User: The target is a peptidoglycan-binding protein from Streptomyces: MALVLAAGAPILLDVGTAQAATPTCNTSVSYTTVHGSSTTIPAANRNVSCLLARGNSGNGVKALQLSLNECYGEDLARDGIFGAGTQAALRRAQSQEGQAADGVYGPRTRDALHWRVAGFACDRVNGPG

The starting nanobody, numbered sequentially along its chain: EVQLVESGGGVVQPGRSLRLSCAASGFTIDVRTMHWVRQAPGKGLEWIGNIGLEGDTNYNPSLKSLVTISRDDSTNTLYLQMNSLRAEDTAIYYCARSRMRGGEPQFDYWGKGTLVTVSS

The two are predicted to dock like this:
Amino acid sequence: MALVLAAGAPILLDVGTAQAATPTCNTSVSYTTVHGSSTTIPAANRNVSCLLARGNSGNGVKALQLSLNECYGEDLARDGIFGAGTQAALRRAQSQEGQAADGVYGPRTRDALHWRVAGFACDRVNGPG
Amino acid sequence: EVQLVESGGGVVQPGRSLRLSCAASGFTIDVRTMHWVRQAPGKGLEWIGNIGLEGDTNYNPSLKSLVTISRDDSTNTLYLQMNSLRAEDTAIYYCARSRMRGGEPQFDYWGKGTLVTVSS
Repeated sequence: MALVLAAGAPILLDVGTAQAATPTCNTSVSYTTVHGSSTTIPAANRNVSCLLARGNSGNGVKALQLSLNECYGEDLARDGIFGAGTQAALRRAQSQEGQAADGVYGPRTRDALHWRVAGFACDRVNGPG
Repeated sequence: EVQLVESGGGVVQPGRSLRLSCAASGFTIDVRTMHWVRQAPGKGLEWIGNIGLEGDTNYNPSLKSLVTISRDDSTNTLYLQMNSLRAEDTAIYYCARSRMRGGEPQFDYWGKGTLVTVSS
């Protein structure tokens, strides 16, 4: 009978949970901008690493639409519906910020965009990957 | 085409109140931050205040107790209520729409203005 001491104690190894697909940003949260102001950005329950695309709806889409209007001069209805108009507006903003203009919101776009700050200002966030 | 048309100006006595209107067309007024600005004779532009997309208002601190900005989304109209008018409130009053460009605020459309003269 051999005593096996595995390096890194296999009993203590964190077996990775199955990685869930990146969630849809179905809501929004308050978030601190890079210069210390407050904004509202899309989230899935408080997780700001989430996606929005054409066909999605909710307060995450509304948060995106507000900032596209305020910070990028768009005229979107504030309806929380990610339709063709929101997609086109997002593509323009992505192009202006040097991102792939695919019309899909995710963490890279989140950090590249300027977000609406009360008092008619715009600032970026620096969220987790 | 975006248009902004102010109305409601005229001659008023000191101490009275006046409500100015700004009819907007070519866009829905609640999708942009809207501003009131005035220019007294021989003076530069003075920012009065704004109303944001969610109805949040901000005012020039020197005018805050004298003015109220509101809008009616159903008529696409911006309002400026002015109280306790004085001779120094004589000015051309403009409504303006803004955008951010390169992180800087810019007024991209202006009305032609409405003249308010405060005189006894």

Model: All structures and outcomes here are a model's predictions, plausible but unverified by measurement.

User: What does R32Y+S98I do to the binder?

Model: In CDR1, Arg32 hydrogen-bonds to the backbone of target Gly73 and Glu74 and forms a salt bridge with Asp75; in CDR3, Ser98 rests against target Phe120. The variant scores below the start, which remains the incumbent. The model cannot place it reliably, and neither edit can be singled out.

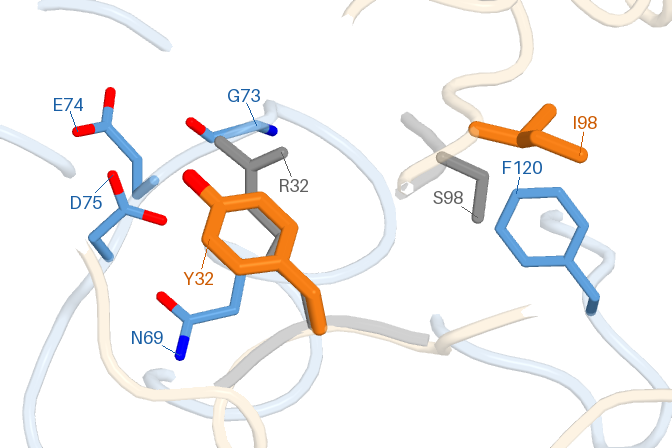
R32Y+S98I laid onto the earlier pose, with old side chains gray, new ones orange, and target residues including Gly73, Asp75 and Phe120 blue. The close-ups each come from a single predicted structure, whose polar contacts are dashed; the text counts only contacts that most of the models share.

User: And D56Y+M100L?

Model: Asp56 in CDR2 pairs with target Arg116, while Met100 in CDR3 touches target Cys71, Phe120, Ala121 and Cys122. Predicted affinity is lower, so the start stays. No dependable pose emerges, though losing the charge pair may contribute.

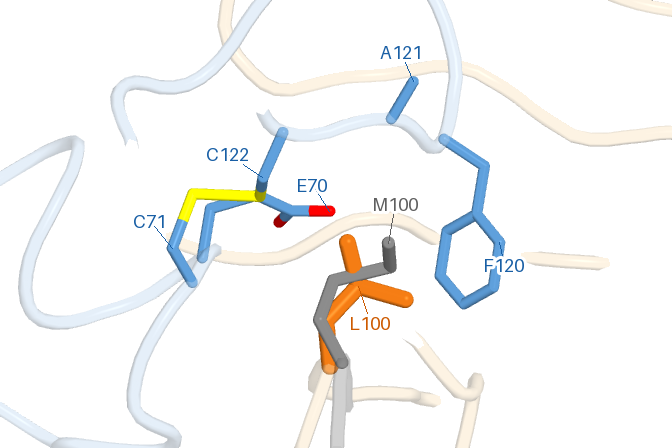
M100L beside target Cys71, Phe120 and Cys122.

User: What about V31H+D56E?

Model: Val31 lies against target Asp75, and Asp56 has its salt bridge to target Arg116. This variant is more likely to bind, by the model, and becomes the incumbent. His31 hydrogen-bonds to the target's Asp75 side chain and the backbone of Asp75 and Leu76. Binder Glu56 keeps the bridge, while Arg32 loses its links to target Glu74 and Asp75. A polar ring probably suits this loop better than valine, whose side chain cannot hydrogen-bond, but either edit could contribute.

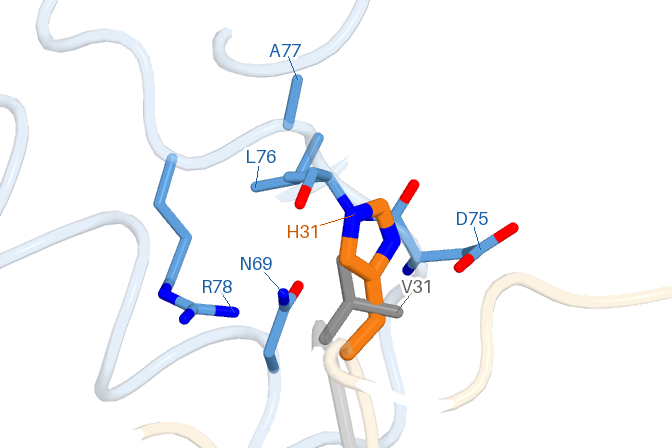
V31H beside target Asp75 and Leu76.

User: How does R32S fare?

Model: Arg32 now sits against target Gly73 and bonds to its backbone. Predicted affinity is far lower with serine, so arginine stays. The pose is uncertain; serine may be too short to reach that backbone.

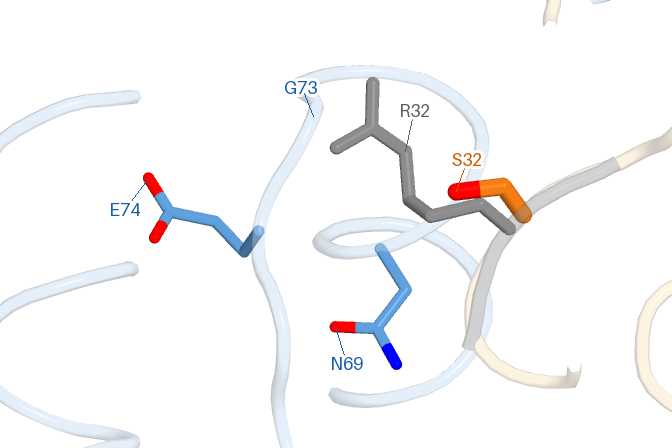
R32S near target Gly73 and Glu74.

User: And H31T?

Model: His31 touches and hydrogen-bonds to target Asp75 and Leu76. The variant scores far below the incumbent and is dropped. It has no reliable pose, but threonine's small hydroxyl side chain probably cannot span the ring's several partners.

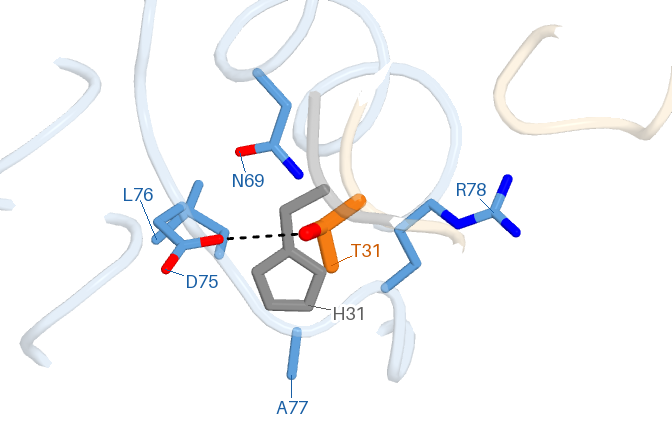
H31T beside target Asp75, Leu76 and Ala77.

User: What happens with M100G?

Model: Met100 contacts target Cys71 and the strand from Phe120 to Cys122. Predicted affinity is higher, and the edit is kept. Gly100 makes a backbone-to-backbone hydrogen bond with target Glu70. Binder Arg99 now bonds to the backbone of target Cys71 and leans on Tyr72, although binder Ser98 leaves target Phe120. Glycine's flexibility may let this version of CDR3 settle against the helix.

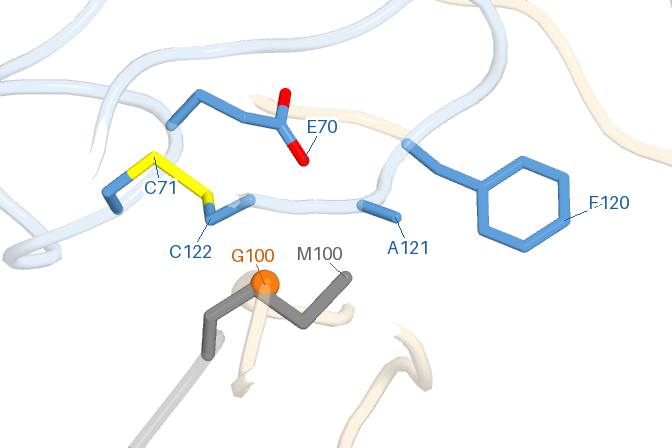
M100G near target Glu70, Cys71 and Phe120.

User: What about R32I+T33M?

Model: Arg32 bonds to the backbone of target Gly73; Thr33 bonds to target Glu70 and touches Phe120. By the model, the variant is much less likely to bind, and the incumbent stands. Its placement is unresolved, but both edits remove hydrogen-bonding groups, a plausible cost.

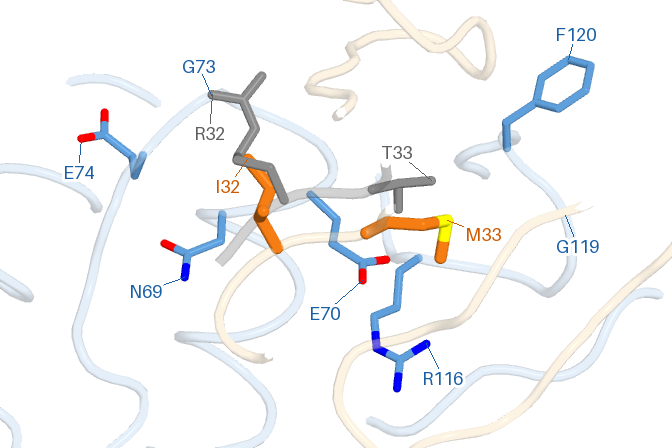
R32I+T33M near target Glu70, Gly73 and Phe120.

User: And R32H+G100A?

Model: Arg32 and Gly100 bond to the target backbone at Gly73 and Glu70, respectively. The pair scores far below the incumbent and is discarded. With no trustworthy pose, the cause is unclear. Losing arginine's reach would fit R32S, and alanine's own effect is unknown.

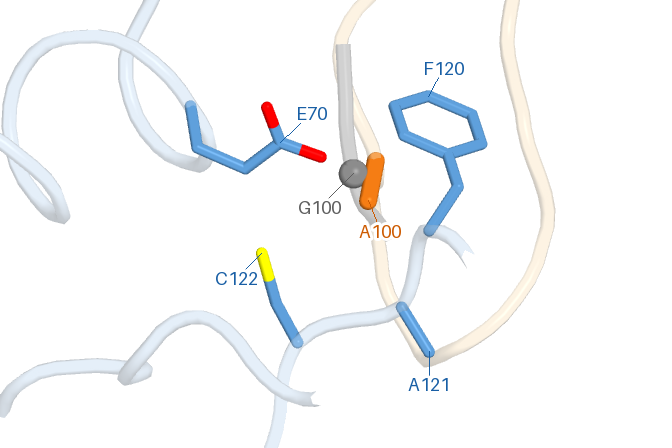
G100A near target Glu70 and Phe120.

User: How about H31T+P105L?

Model: His31 engages target Asp75 and Leu76, and Pro105 in CDR3 rests on target Phe120. Predicted affinity is much lower, so neither edit is kept. The model finds no convincing pose. H31T is already costly alone, so this says little about Leu105.

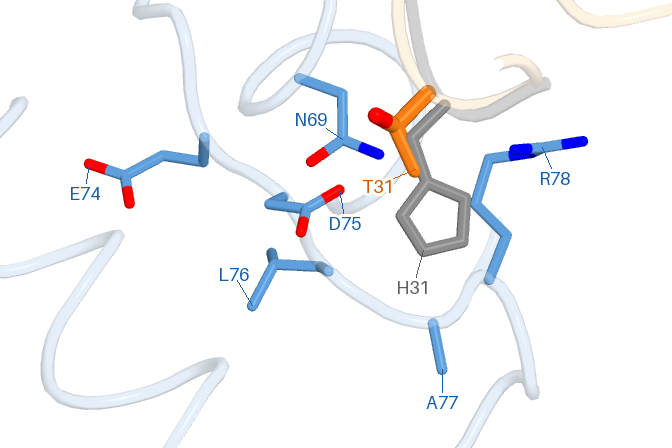
H31T laid onto the earlier pose, near target Asp75 and Leu76.

User: What does D30N+H31V do?

Model: The backbone of Asp30 bonds to target Arg78, next to His31's bonds with target Asp75 and Leu76. The variant scores far below the incumbent, which stays. Its contacts cannot be read confidently, but valine necessarily gives up the ring's hydrogen bonds, which may explain some of the drop.

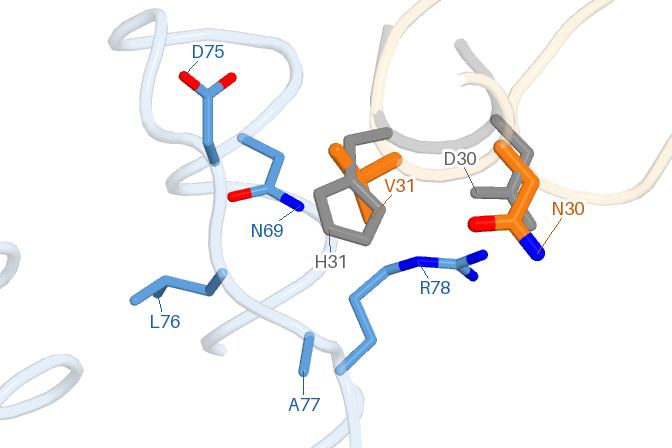
D30N+H31V beside target Asp75, Leu76 and Arg78.

User: And R99W+G100M?

Model: Arg99 contacts target Cys71 and Tyr72, and Gly100 bonds to the backbone of target Glu70. Predicted affinity is higher, making this the incumbent. Trp99 lies across target Cys71, Tyr72 and Gly73. Met100 retains the backbone bond while touching target Glu70, Phe120 and Cys122, and binder Gly102 gains a backbone bond to target Cys122. Only Trp99 distinguishes this design from the V31H+D56E variant, which suggests that tryptophan helps CDR3 accommodate both methionine and the backbone bond.

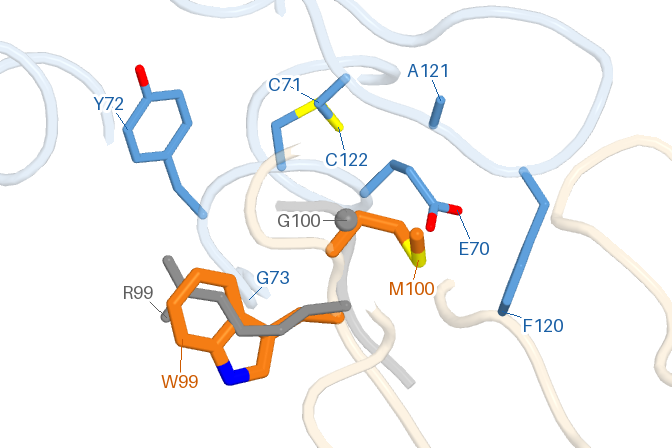
R99W+G100M with target Glu70 to Gly73 and Phe120 to Cys122.

User: What about E54W+P105L?

Model: Glu54 in CDR2 touches target Leu66 and forms a salt bridge with Arg116; binder Pro105 now has no consistent contact. The model makes this variant far less likely to bind, and it is set aside. No clear pose results. Trading a charge partner for a bulky ring may hurt, as may losing proline's constraint on CDR3.

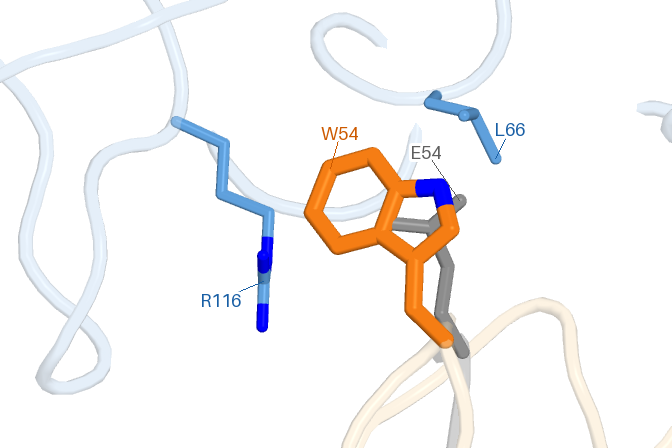
E54W beside target Leu66 and Arg116.

User: And G26L+E54D?

Model: Gly26 in CDR1 grazes target Asp75, and Glu54 contacts target Leu66 and Arg116. Predicted affinity is far lower, leaving the incumbent in place. Leu26 still only brushes the target. Asp54 keeps the salt bridge but loses target Leu66, and His31 loses its bond to the backbone of target Asp75. Glutamate's length may matter as well as its charge, though the glycine edit could also be responsible.

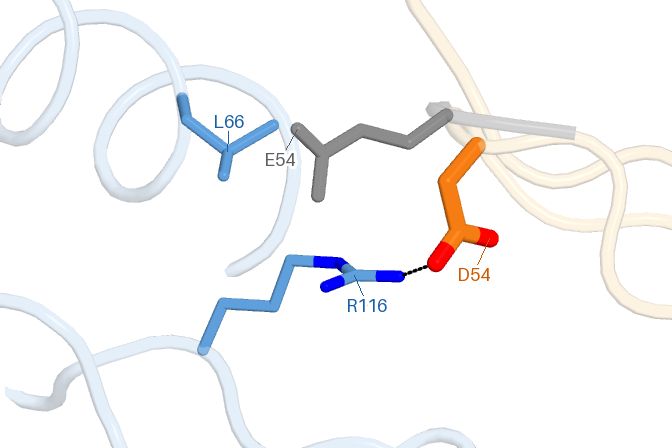
E54D beside target Leu66 and Arg116.

User: How does N58L fare?

Model: Asn58 in CDR2 makes no lasting contact with the target. The variant scores far above the incumbent and replaces it. Leu58 sits against target Phe120, probably helping to bury that aromatic ring with a nonpolar side chain.

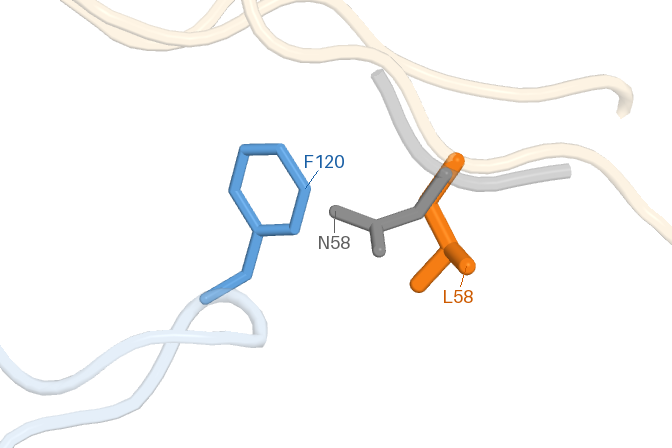
N58L beside target Phe120.

User: What about H31T+L58N?

Model: His31 now contacts target Asn69, Asp75, Leu76 and Ala77, and Leu58 touches target Phe120. Predicted affinity is much lower, so both edits are rejected. Thr31 keeps only its backbone bond to target Asn69, and binder Thr28 loses its bond to target Asp75. Binder positions 50, 56 and 58 all lose target Phe120. Asp30 and Arg32 regain salt bridges to target Arg78 and Asp75, apparently too little compensation. The earlier single edits suggest that both changes cost something.

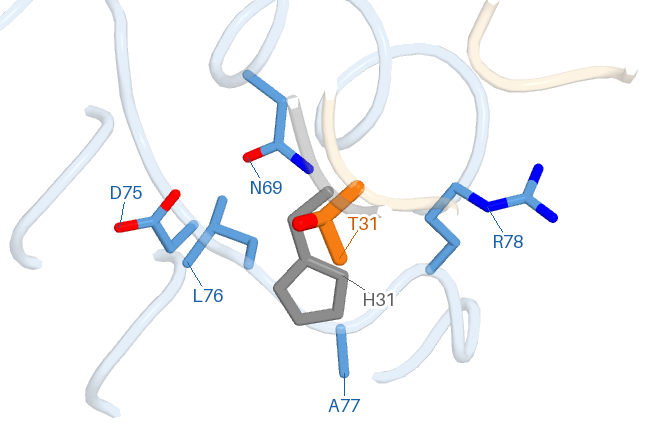
H31T with target Asn69 and Asp75 to Arg78.

User: And W99N?

Model: In the incumbent, Trp99 rests on target Gly73. The variant is less likely to bind, by the model, so tryptophan stays. Asn99 hardly reaches that glycine, His31 loses target Asn69 and Ala77, and Met100 loses its backbone bond to target Glu70. The large ring may help seat both CDR1 and CDR3.

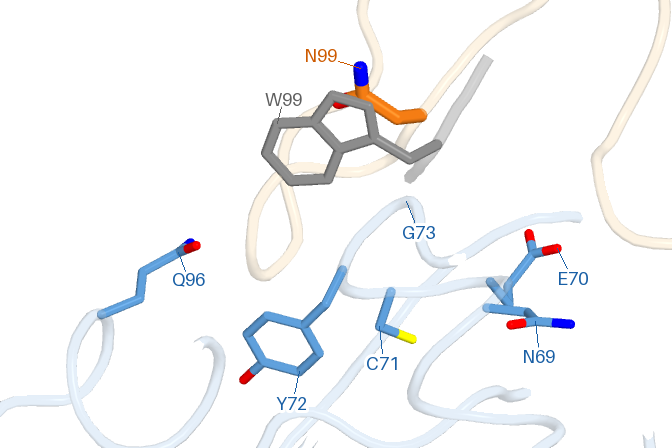
W99N near target Cys71, Tyr72 and Gly73.

User: Which design comes out best, and what does this target want?

Model: The best carries V31H+D56E+N58L+R99W, with a confidently modelled interface and far higher predicted affinity than the start: EVQLVESGGGVVQPGRSLRLSCAASGFTIDHRTMHWVRQAPGKGLEWIGNIGLEGETLYNPSLKSLVTISRDDSTNTLYLQMNSLRAEDTAIYYCARSWMRGGEPQFDYWGKGTLVTVSS

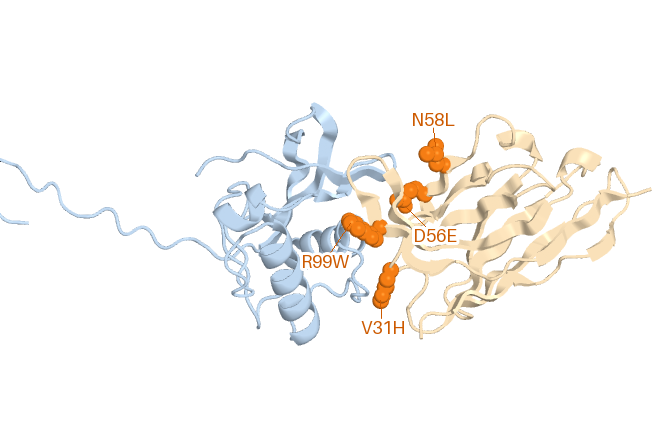
The whole final complex, target pale blue and binder pale orange, with side chains that differ from the start as orange spheres.

Along the target loop from Gly73 to Arg78, the predictions favor hydrogen-bonding side chains with reach: histidine at binder position 31 and arginine at 32. Around target Phe120 they favor nonpolar contact, especially from binder Leu58. Target Arg116 is met by the binder's acidic Glu54 and Glu56, though no variant isolates either.

At the target helix, binder Thr33 and Leu53 contact Glu70, and the predictions favor a CDR3 that bonds to its backbone, best achieved with a large aromatic at 99 beside Met100.

They argue against small side chains at 31, 32 and 99 and against asparagine at 58. More tentatively, since the evidence comes from paired edits, they disfavor shortening Glu54 or removing the charge at 54 or 56.